Design review of a minibinder against the cysteine metabolism repressor

Target, the cysteine metabolism repressor: MKISTKGRYALRLMIDVAVHGGEEFVSLKDVAARQGISMKYLEQIAGLLGKAGFLRSGRGALGGYRLTKAPEEYTLGSILRLTEGNLAPVACLETEENACERCGVCPTLDFWTGLYAAVNEYVDRFTLADLVREELEKQGRASDPPQTEWQNAGLI

Starting binder: GPFVSREEIIAELRRVVAELRDARRNGGPEERRRVERQARLDLRSIRDVLQDHDPNWREIWDSILAEL

Predicted structure:
Amino acid sequence: MKISTKGRYALRLMIDVAVHGGEEFVSLKDVAARQGISMKYLEQIAGLLGKAGFLRSGRGALGGYRLTKAPEEYTLGSILRLTEGNLAPVACLETEENACERCGVCPTLDFWTGLYAAVNEYVDRFTLADLVREELEKQGRASDPPQTEWQNAGLI
Amino acid sequence: GPFVSREEIIAELRRVVAELRDARRNGGPEERRRVERQARLDLRSIRDVLQDHDPNWREIWDSILAEL
Repeated sequence: MKISTKGRYALRLMIDVAVHGGEEFVSLKDVAARQGISMKYLEQIAGLLGKAGFLRSGRGALGGYRLTKAPEEYTLGSILRLTEGNLAPVACLETEENACERCGVCPTLDFWTGLYAAVNEYVDRFTLADLVREELEKQGRASDPPQTEWQNAGLI
Repeated sequence: GPFVSREEIIAELRRVVAELRDARRNGGPEERRRVERQARLDLRSIRDVLQDHDPNWREIWDSILAEL
């Protein structure tokens, strides 16, 4: 199991909208600048979240996005399952019906099933509000993030 | 799932590097600044997506960026 860049960027988009939007719409251009994410990928993620009802667009995608509910109403598991499909640690658990042909004799299946349940339990314990709180605390501790230094060091 | 395939992200990386190289060699100052600013955002995201697909991402990355 590995959380993809799509999952990571979806969380950052949701946090950014929660922190900077309040009751206003947030433009993806502003999110891209703040988060250092290419508009191409951000538009794809916003579309996915909008189609799932996690974000609402204003006058189409060009008018920006806002949350559809309070931050505490989004489990992190719900966002990650949207982007990753499932959080299964092994392939044989990726679907309810796709049991490994060896599932009756596989000595490790119960172990992987327990891990899968533990992962789902963990990600469902946290909400977007928890990440918003973490973001605001980091902003309070560090005036202006060192993002500029990271961006410069990673480019050219 | 992933944004794009491994092949697609490698092709996108090559395209962005080629555009940046062209702007540096043939562009005026304003065009160069605009392309460099856009490339920083694009390359950061491309690097992240490439890492999703390939444990040897740094070798591929360094090889293509060497064309700058």

All structures and binding outcomes described here were predicted by computation, and none came from an assay.

1. With binder serine 45 changed to alanine, the target was predicted to be held far more weakly than by the starting design, the first baseline. Ser45, in helix 2, had hydrogen-bonded to target Tyr9 and the Ser38 backbone while resting against Tyr9 and Tyr41. The design had no reliable bound arrangement, probably because alanine lacks the hydroxyl behind those bonds.

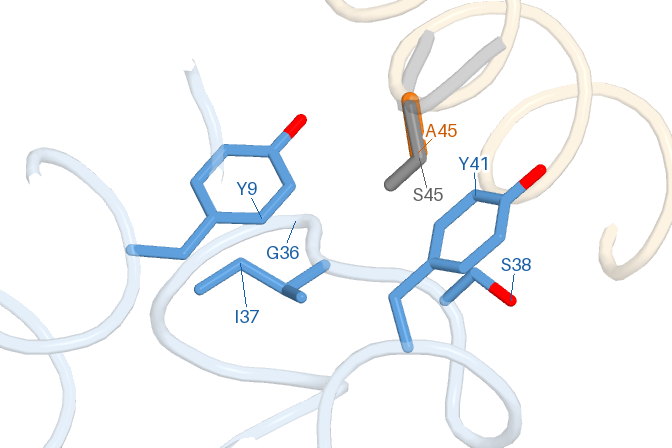
Serine 45 to alanine, with the old side chain gray, the new one orange, and target Tyr9, Gly36, Ile37, Ser38 and Tyr41 blue. These views use one predicted model apiece and draw its polar contacts as dashes; the description keeps to bonds found in a majority of the models.

2. Isoleucine 9 to proline was tried in binder helix 1; predicted binding held about steady, and the baseline stayed. Either residue only grazed target Tyr41. Binder Glu8 gained bonds to target Lys40 and Tyr41, perhaps offsetting contacts that the binder's N-terminal loop lost with target Thr83 and Tyr9.

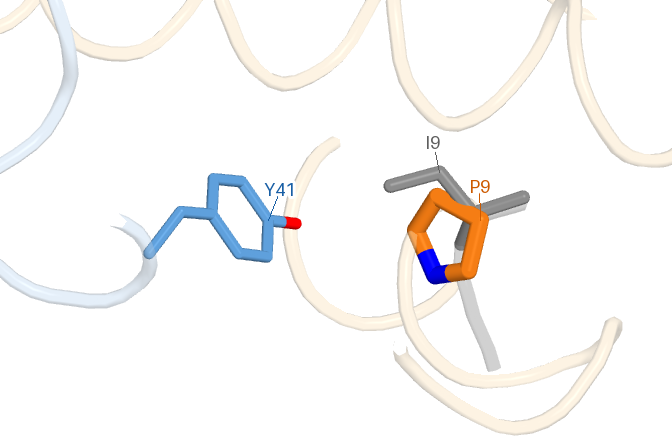
Isoleucine 9 to proline, beside target Tyr41.

3. A design changing binder arginine 24 to glutamine, arginine 44 to lysine and aspartate 52 to glutamate was predicted to be a far weaker binder than the baseline. It could not be placed with confidence. Arg24 had made no lasting contact, Arg44 had lain against target Gly36, and Asp52 had hydrogen-bonded to target Thr5. The longer glutamate may have spoiled that bonding geometry, although its effect was not isolated.

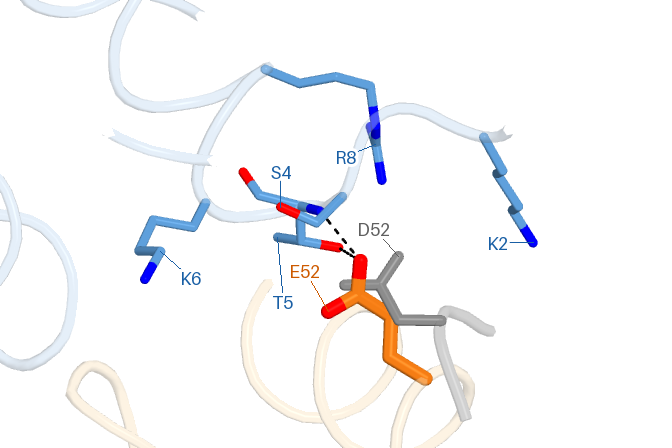
Aspartate 52 to glutamate, with target Lys2, Ser4, Thr5, Lys6 and Arg8.

4. With valine 4 to aspartate in the binder's N-terminal loop, predicted binding was stronger than for the baseline. Valine had had no consistent partner, whereas Asp4 formed a salt bridge with target Lys6 and a hydrogen bond with Gln44. These apparently outweighed the contacts binder Phe3 lost with target Thr5 and Lys6 as the binder shifted. This design became the baseline.

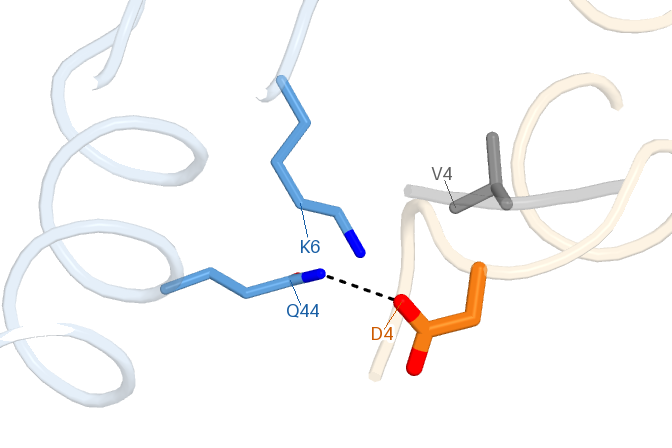
Valine 4 to aspartate, with target Lys6 and Gln44.

5. Carrying glutamate 12 to isoleucine, arginine 15 to isoleucine and aspartate 42 to glycine, the binder was expected to attach far less firmly. No dependable complex emerged. Removing Arg15 took a like charge away from target Lys40, but Glu12's salt bridge to that lysine and Asp42's hydrogen bond to target Ser38 went too. Glycine may also have loosened helix 2.

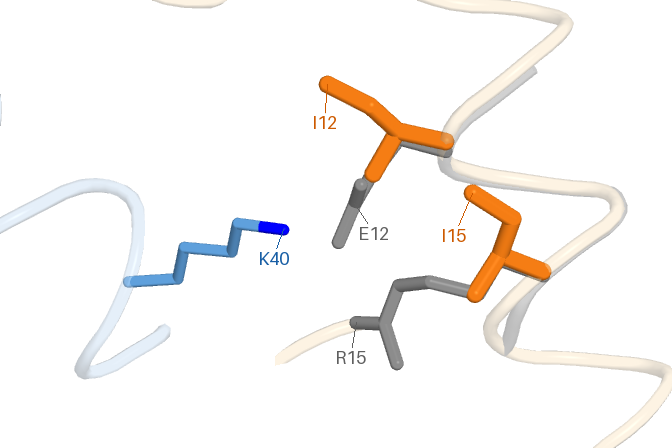
Glutamate 12 and arginine 15 to isoleucine, overlaid on the earlier pose near target Lys40.

6. With binder phenylalanine 3 changed to glutamate, the target was predicted to be engaged far worse than by the baseline. This loop residue's ring had lain against target Lys40, Tyr41 and Gln44. Glutamate instead paired with target Lys6 in a shifted complex, and binder Asp4 lost its bond to Gln44. The salt bridge seemed a poor substitute for nonpolar packing.

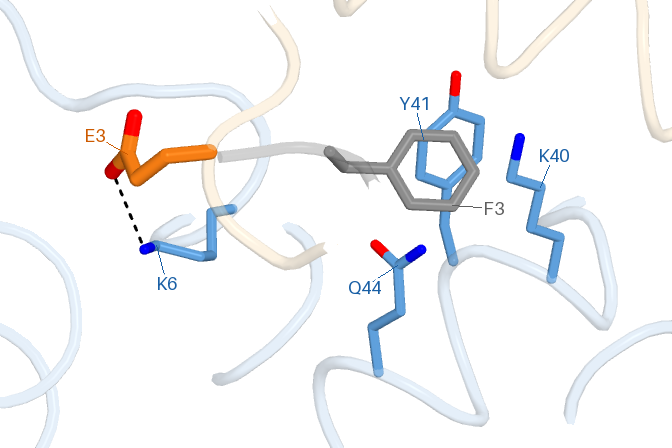
Phenylalanine 3 to glutamate, with target Lys6, Lys40, Tyr41 and Gln44.

7. With binder phenylalanine 3 changed to tryptophan, aspartate 42 to glutamine and arginine 44 to asparagine, the target was predicted to be held more weakly. Trp3 kept target Tyr41 but exchanged Lys40 and Gln44 for Ser38. Gln42 lost aspartate's hydrogen bond to that serine, while Asn44 preserved arginine's bond to the target Gly36 backbone. The first two changes were thus the likelier causes.

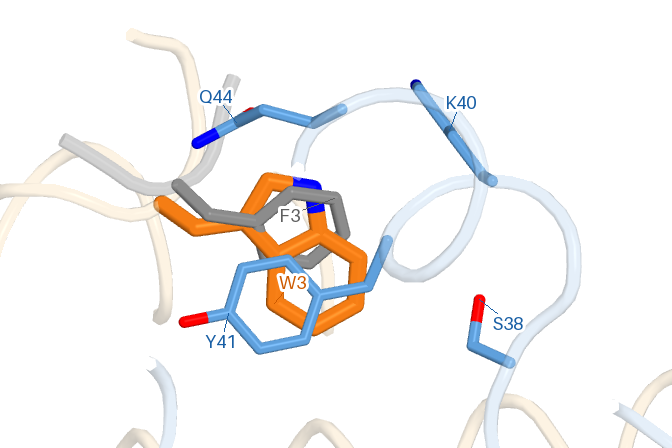
Phenylalanine 3 to tryptophan, with target Ser38, Lys40, Tyr41 and Gln44.

8. Binder phenylalanine 3 to alanine was tried; modelled binding dropped sharply. The methyl group only brushed target Lys6, the binder moved, and its Glu12 lost the salt bridge to target Lys40. Together with the glutamate result, this suggested that position 3 needed a substantial nonpolar side chain.

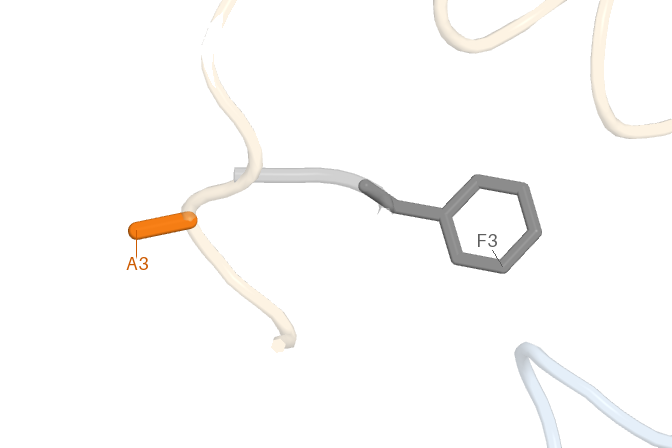
Phenylalanine 3 to alanine, with the old binder overlaid on the new pose and no target residue near enough to draw.

9. The glutamate 12 to tryptophan design was built from the baseline and was predicted to be the stronger binder. This helix 1 position gave up its salt bridge with target Lys40 and settled against target Ser38 and Tyr41. Covering that surface with a broad ring was plausibly worth more than the charge pair. Trp12 was carried forward with Asp4.

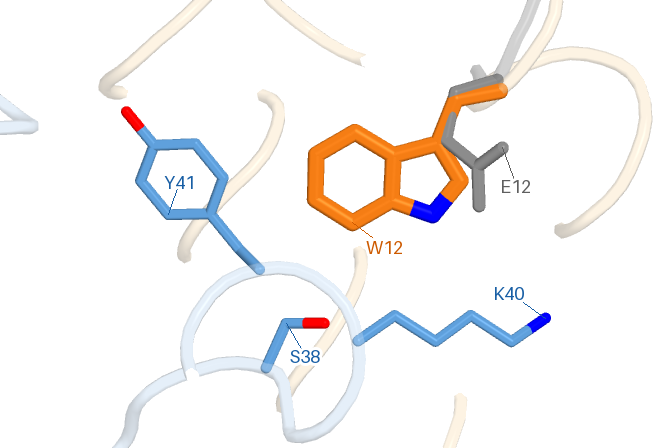
Glutamate 12 to tryptophan, with target Ser38, Lys40 and Tyr41.

10. With tryptophan 12 to glutamate, aspartate 42 to glutamate and isoleucine 46 to leucine in the binder, computed binding was far weaker than for the baseline. Position 12 traded its ring contacts back for the salt bridge to target Lys40. Glu42 kept aspartate's charge but lost the hydrogen bond to target Ser38, suggesting that length mattered there. Neither residue at position 46 made lasting contact.

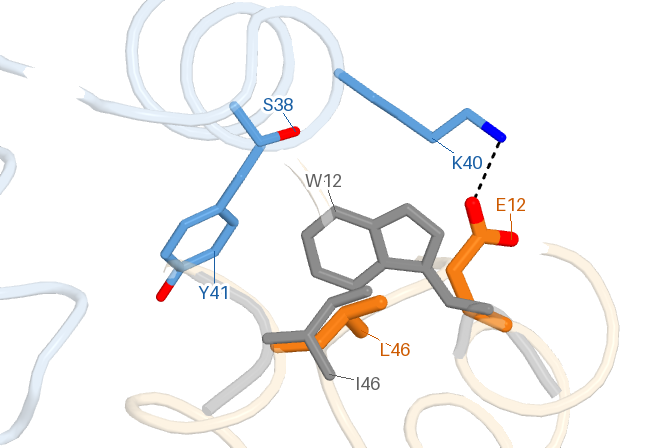
Tryptophan 12 to glutamate and isoleucine 46 to leucine, with target Ser38, Lys40 and Tyr41.

11. Carrying arginine 44 to lysine, serine 45 to phenylalanine and aspartate 52 to isoleucine, the binder was predicted to attach much less firmly. Its placement was uncertain. Ser45 had hydrogen-bonded to the target Ser38 backbone and Asp52 to target Thr5. Neither nonpolar replacement could supply such side-chain bonds, and phenylalanine may also have crowded the interface.

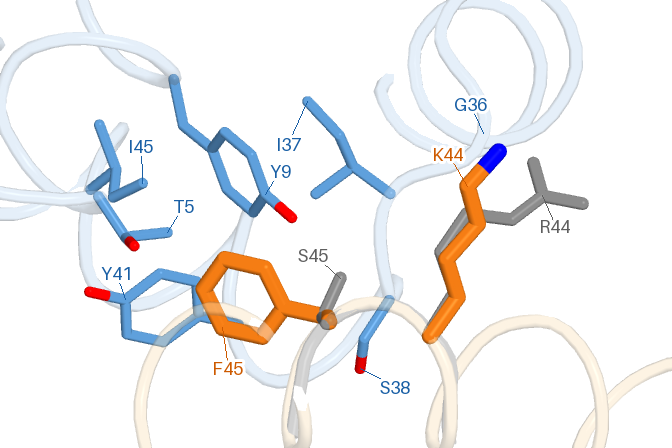
Serine 45 to phenylalanine and arginine 44 to lysine, overlaid on the earlier pose, with target residues including Tyr9, Gly36, Ser38 and Tyr41.

12. With binder phenylalanine 3 changed to isoleucine, arginine 44 to isoleucine and valine 49 to leucine, the target was predicted to be engaged better than by the baseline. Ile3 lay against target Lys40 and bonded through its backbone to Gln44. Like their predecessors, Ile44 skimmed target Tyr9 and Gly36, and Leu49 covered target Thr5 and Tyr41. Helix 2 may have seated better, since binder Leu41 reached target Ala32 and binder Ser45 regained its bond to Tyr9. All three changes were kept, with none individually credited.

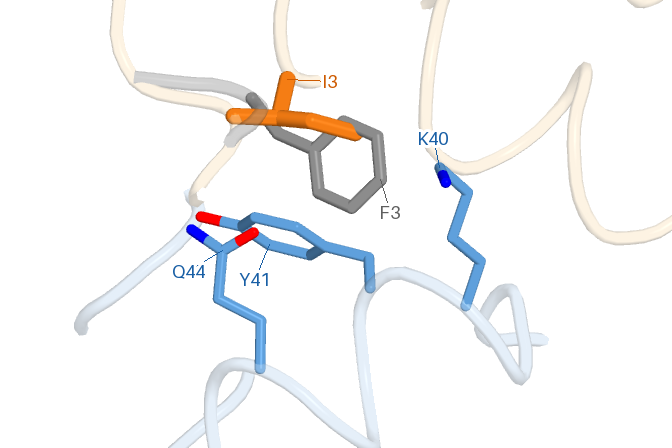
Phenylalanine 3 to isoleucine, with target Lys40, Tyr41 and Gln44.

13. With binder arginine 15 changed to glutamine, glutamine 38 to glutamate and isoleucine 44 to valine, the target was predicted to be held more tightly. Gln15 removed a positive charge near target Lys40, Glu38 had no regular partner, and Val44 remained peripheral. Binder Leu41 gained a backbone-to-backbone hydrogen bond with target Ser38. That bond and reduced repulsion could both have helped, and the three changes entered the baseline together.

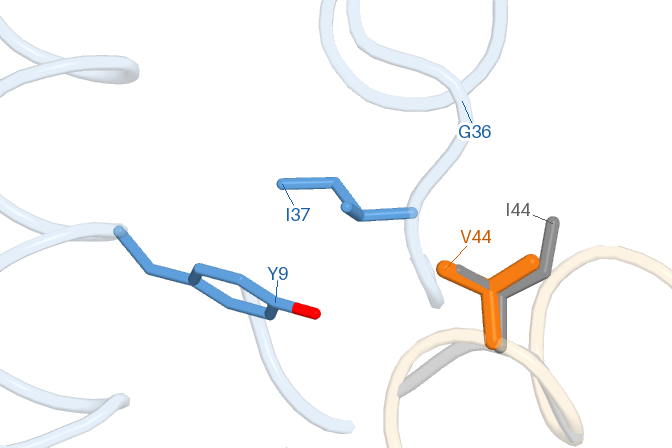
Isoleucine 44 to valine, with target Tyr9, Gly36 and Ile37.

14. Binder isoleucine 3 to phenylalanine was tried; computed binding held roughly level, so Ile3 stayed. The ring met target Tyr41 instead of Lys40 and Gln44, and the binder shifted, its Asp42 pairing with Lys40. Both hydrophobic residues appeared acceptable, which argued against Ile3 alone explaining the gain in design 12.

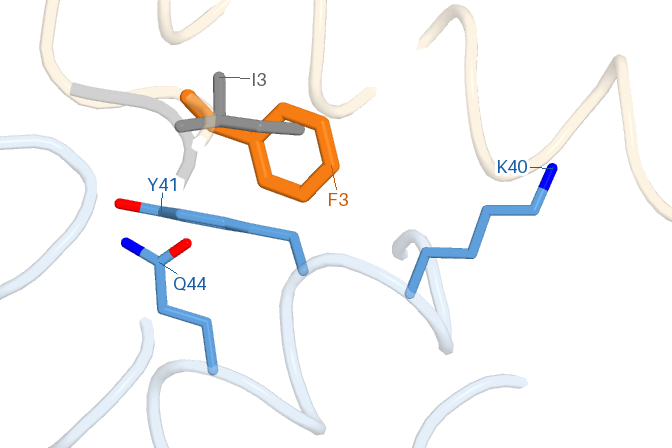
Isoleucine 3 to phenylalanine, with the old binder overlaid on the new pose near target Lys40, Tyr41 and Gln44.

15. A design changing binder glutamine 15 to asparagine, aspartate 48 to tryptophan and leucine 49 to tyrosine was predicted to be a much weaker binder than the baseline. No convincing bound position was found. Gln15 had scarcely met the target, but Asp48 had hydrogen-bonded to target Thr5 and Tyr9, with Leu49 packed alongside. Two adjacent aromatic rings may have been too bulky there, besides costing the carboxylate.

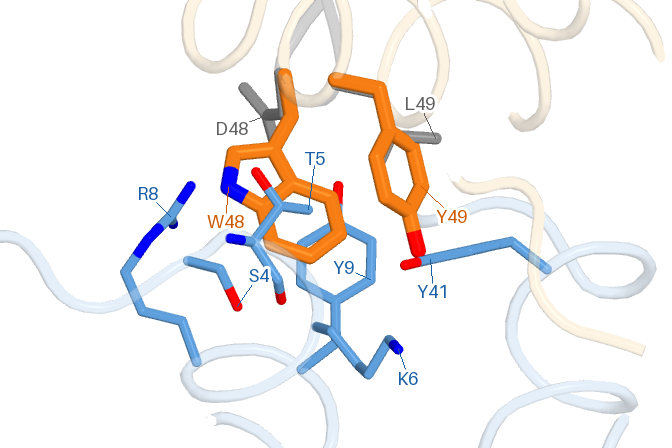
Aspartate 48 to tryptophan and leucine 49 to tyrosine, overlaid on the earlier pose, with target residues including Thr5, Tyr9 and Tyr41.

16. With aspartate 42 to asparagine, leucine 49 to phenylalanine and aspartate 52 to glutamate in the binder, predicted binding was far weaker than for the baseline. The complex could not be modelled reliably. The original residues had contacted target Ser38, Thr5 and Tyr41, so lost charge, added bulk or extra length could each have disturbed the fit.

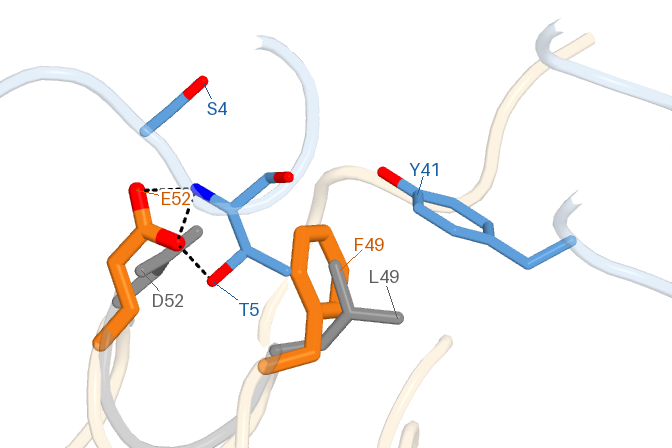
Aspartate 52 to glutamate and leucine 49 to phenylalanine, with target Ser4, Thr5 and Tyr41.

The best overall was design 13: GPIDSREEIIAWLRQVVAELRDARRNGGPEERRRVEREARLDLVSIRDLLQDHDPNWREIWDSILAEL

It differed from the start at Ile3, Asp4, Trp12, Gln15, Glu38, Val44 and Leu49. Its predicted binding was far better, and its interface was modelled with confidence.

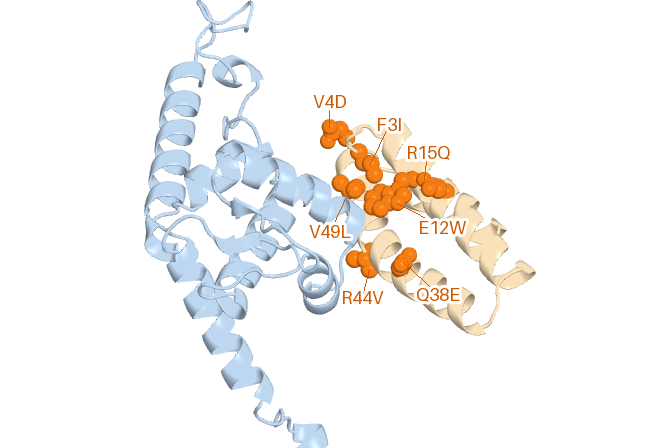
The final complex, with the target pale blue, the binder pale orange and the side chains that differ from the start as orange spheres.

The predictions favored short polar side chains along binder helix 2: Asp42 against target Ser38, Ser45 against target Tyr9 and Ser38, Asp48 against target Thr5 and Tyr9, and Asp52 against Thr5. Only Ser45 was changed alone, but every design replacing one of these aspartates also fared worse. Beside them, binder Leu41 supplied nonpolar packing against target Ala32 and Gly36, as did binder Leu49 against target Thr5 and Tyr41.

Elsewhere on the binder, the predictions favored isoleucine or phenylalanine at position 3, aspartate at 4 for target Lys6 and Gln44, and tryptophan at 12 over target Ser38, Lys40 and Tyr41. A neutral residue at 15, near that lysine, had more tentative support. They disfavored a tiny or acidic residue at 3 and loss of the hydroxyl at 45. On the evidence of combined changes only, they also disfavored longer side chains at 42 and 52 and aromatic rings at 48 and 49.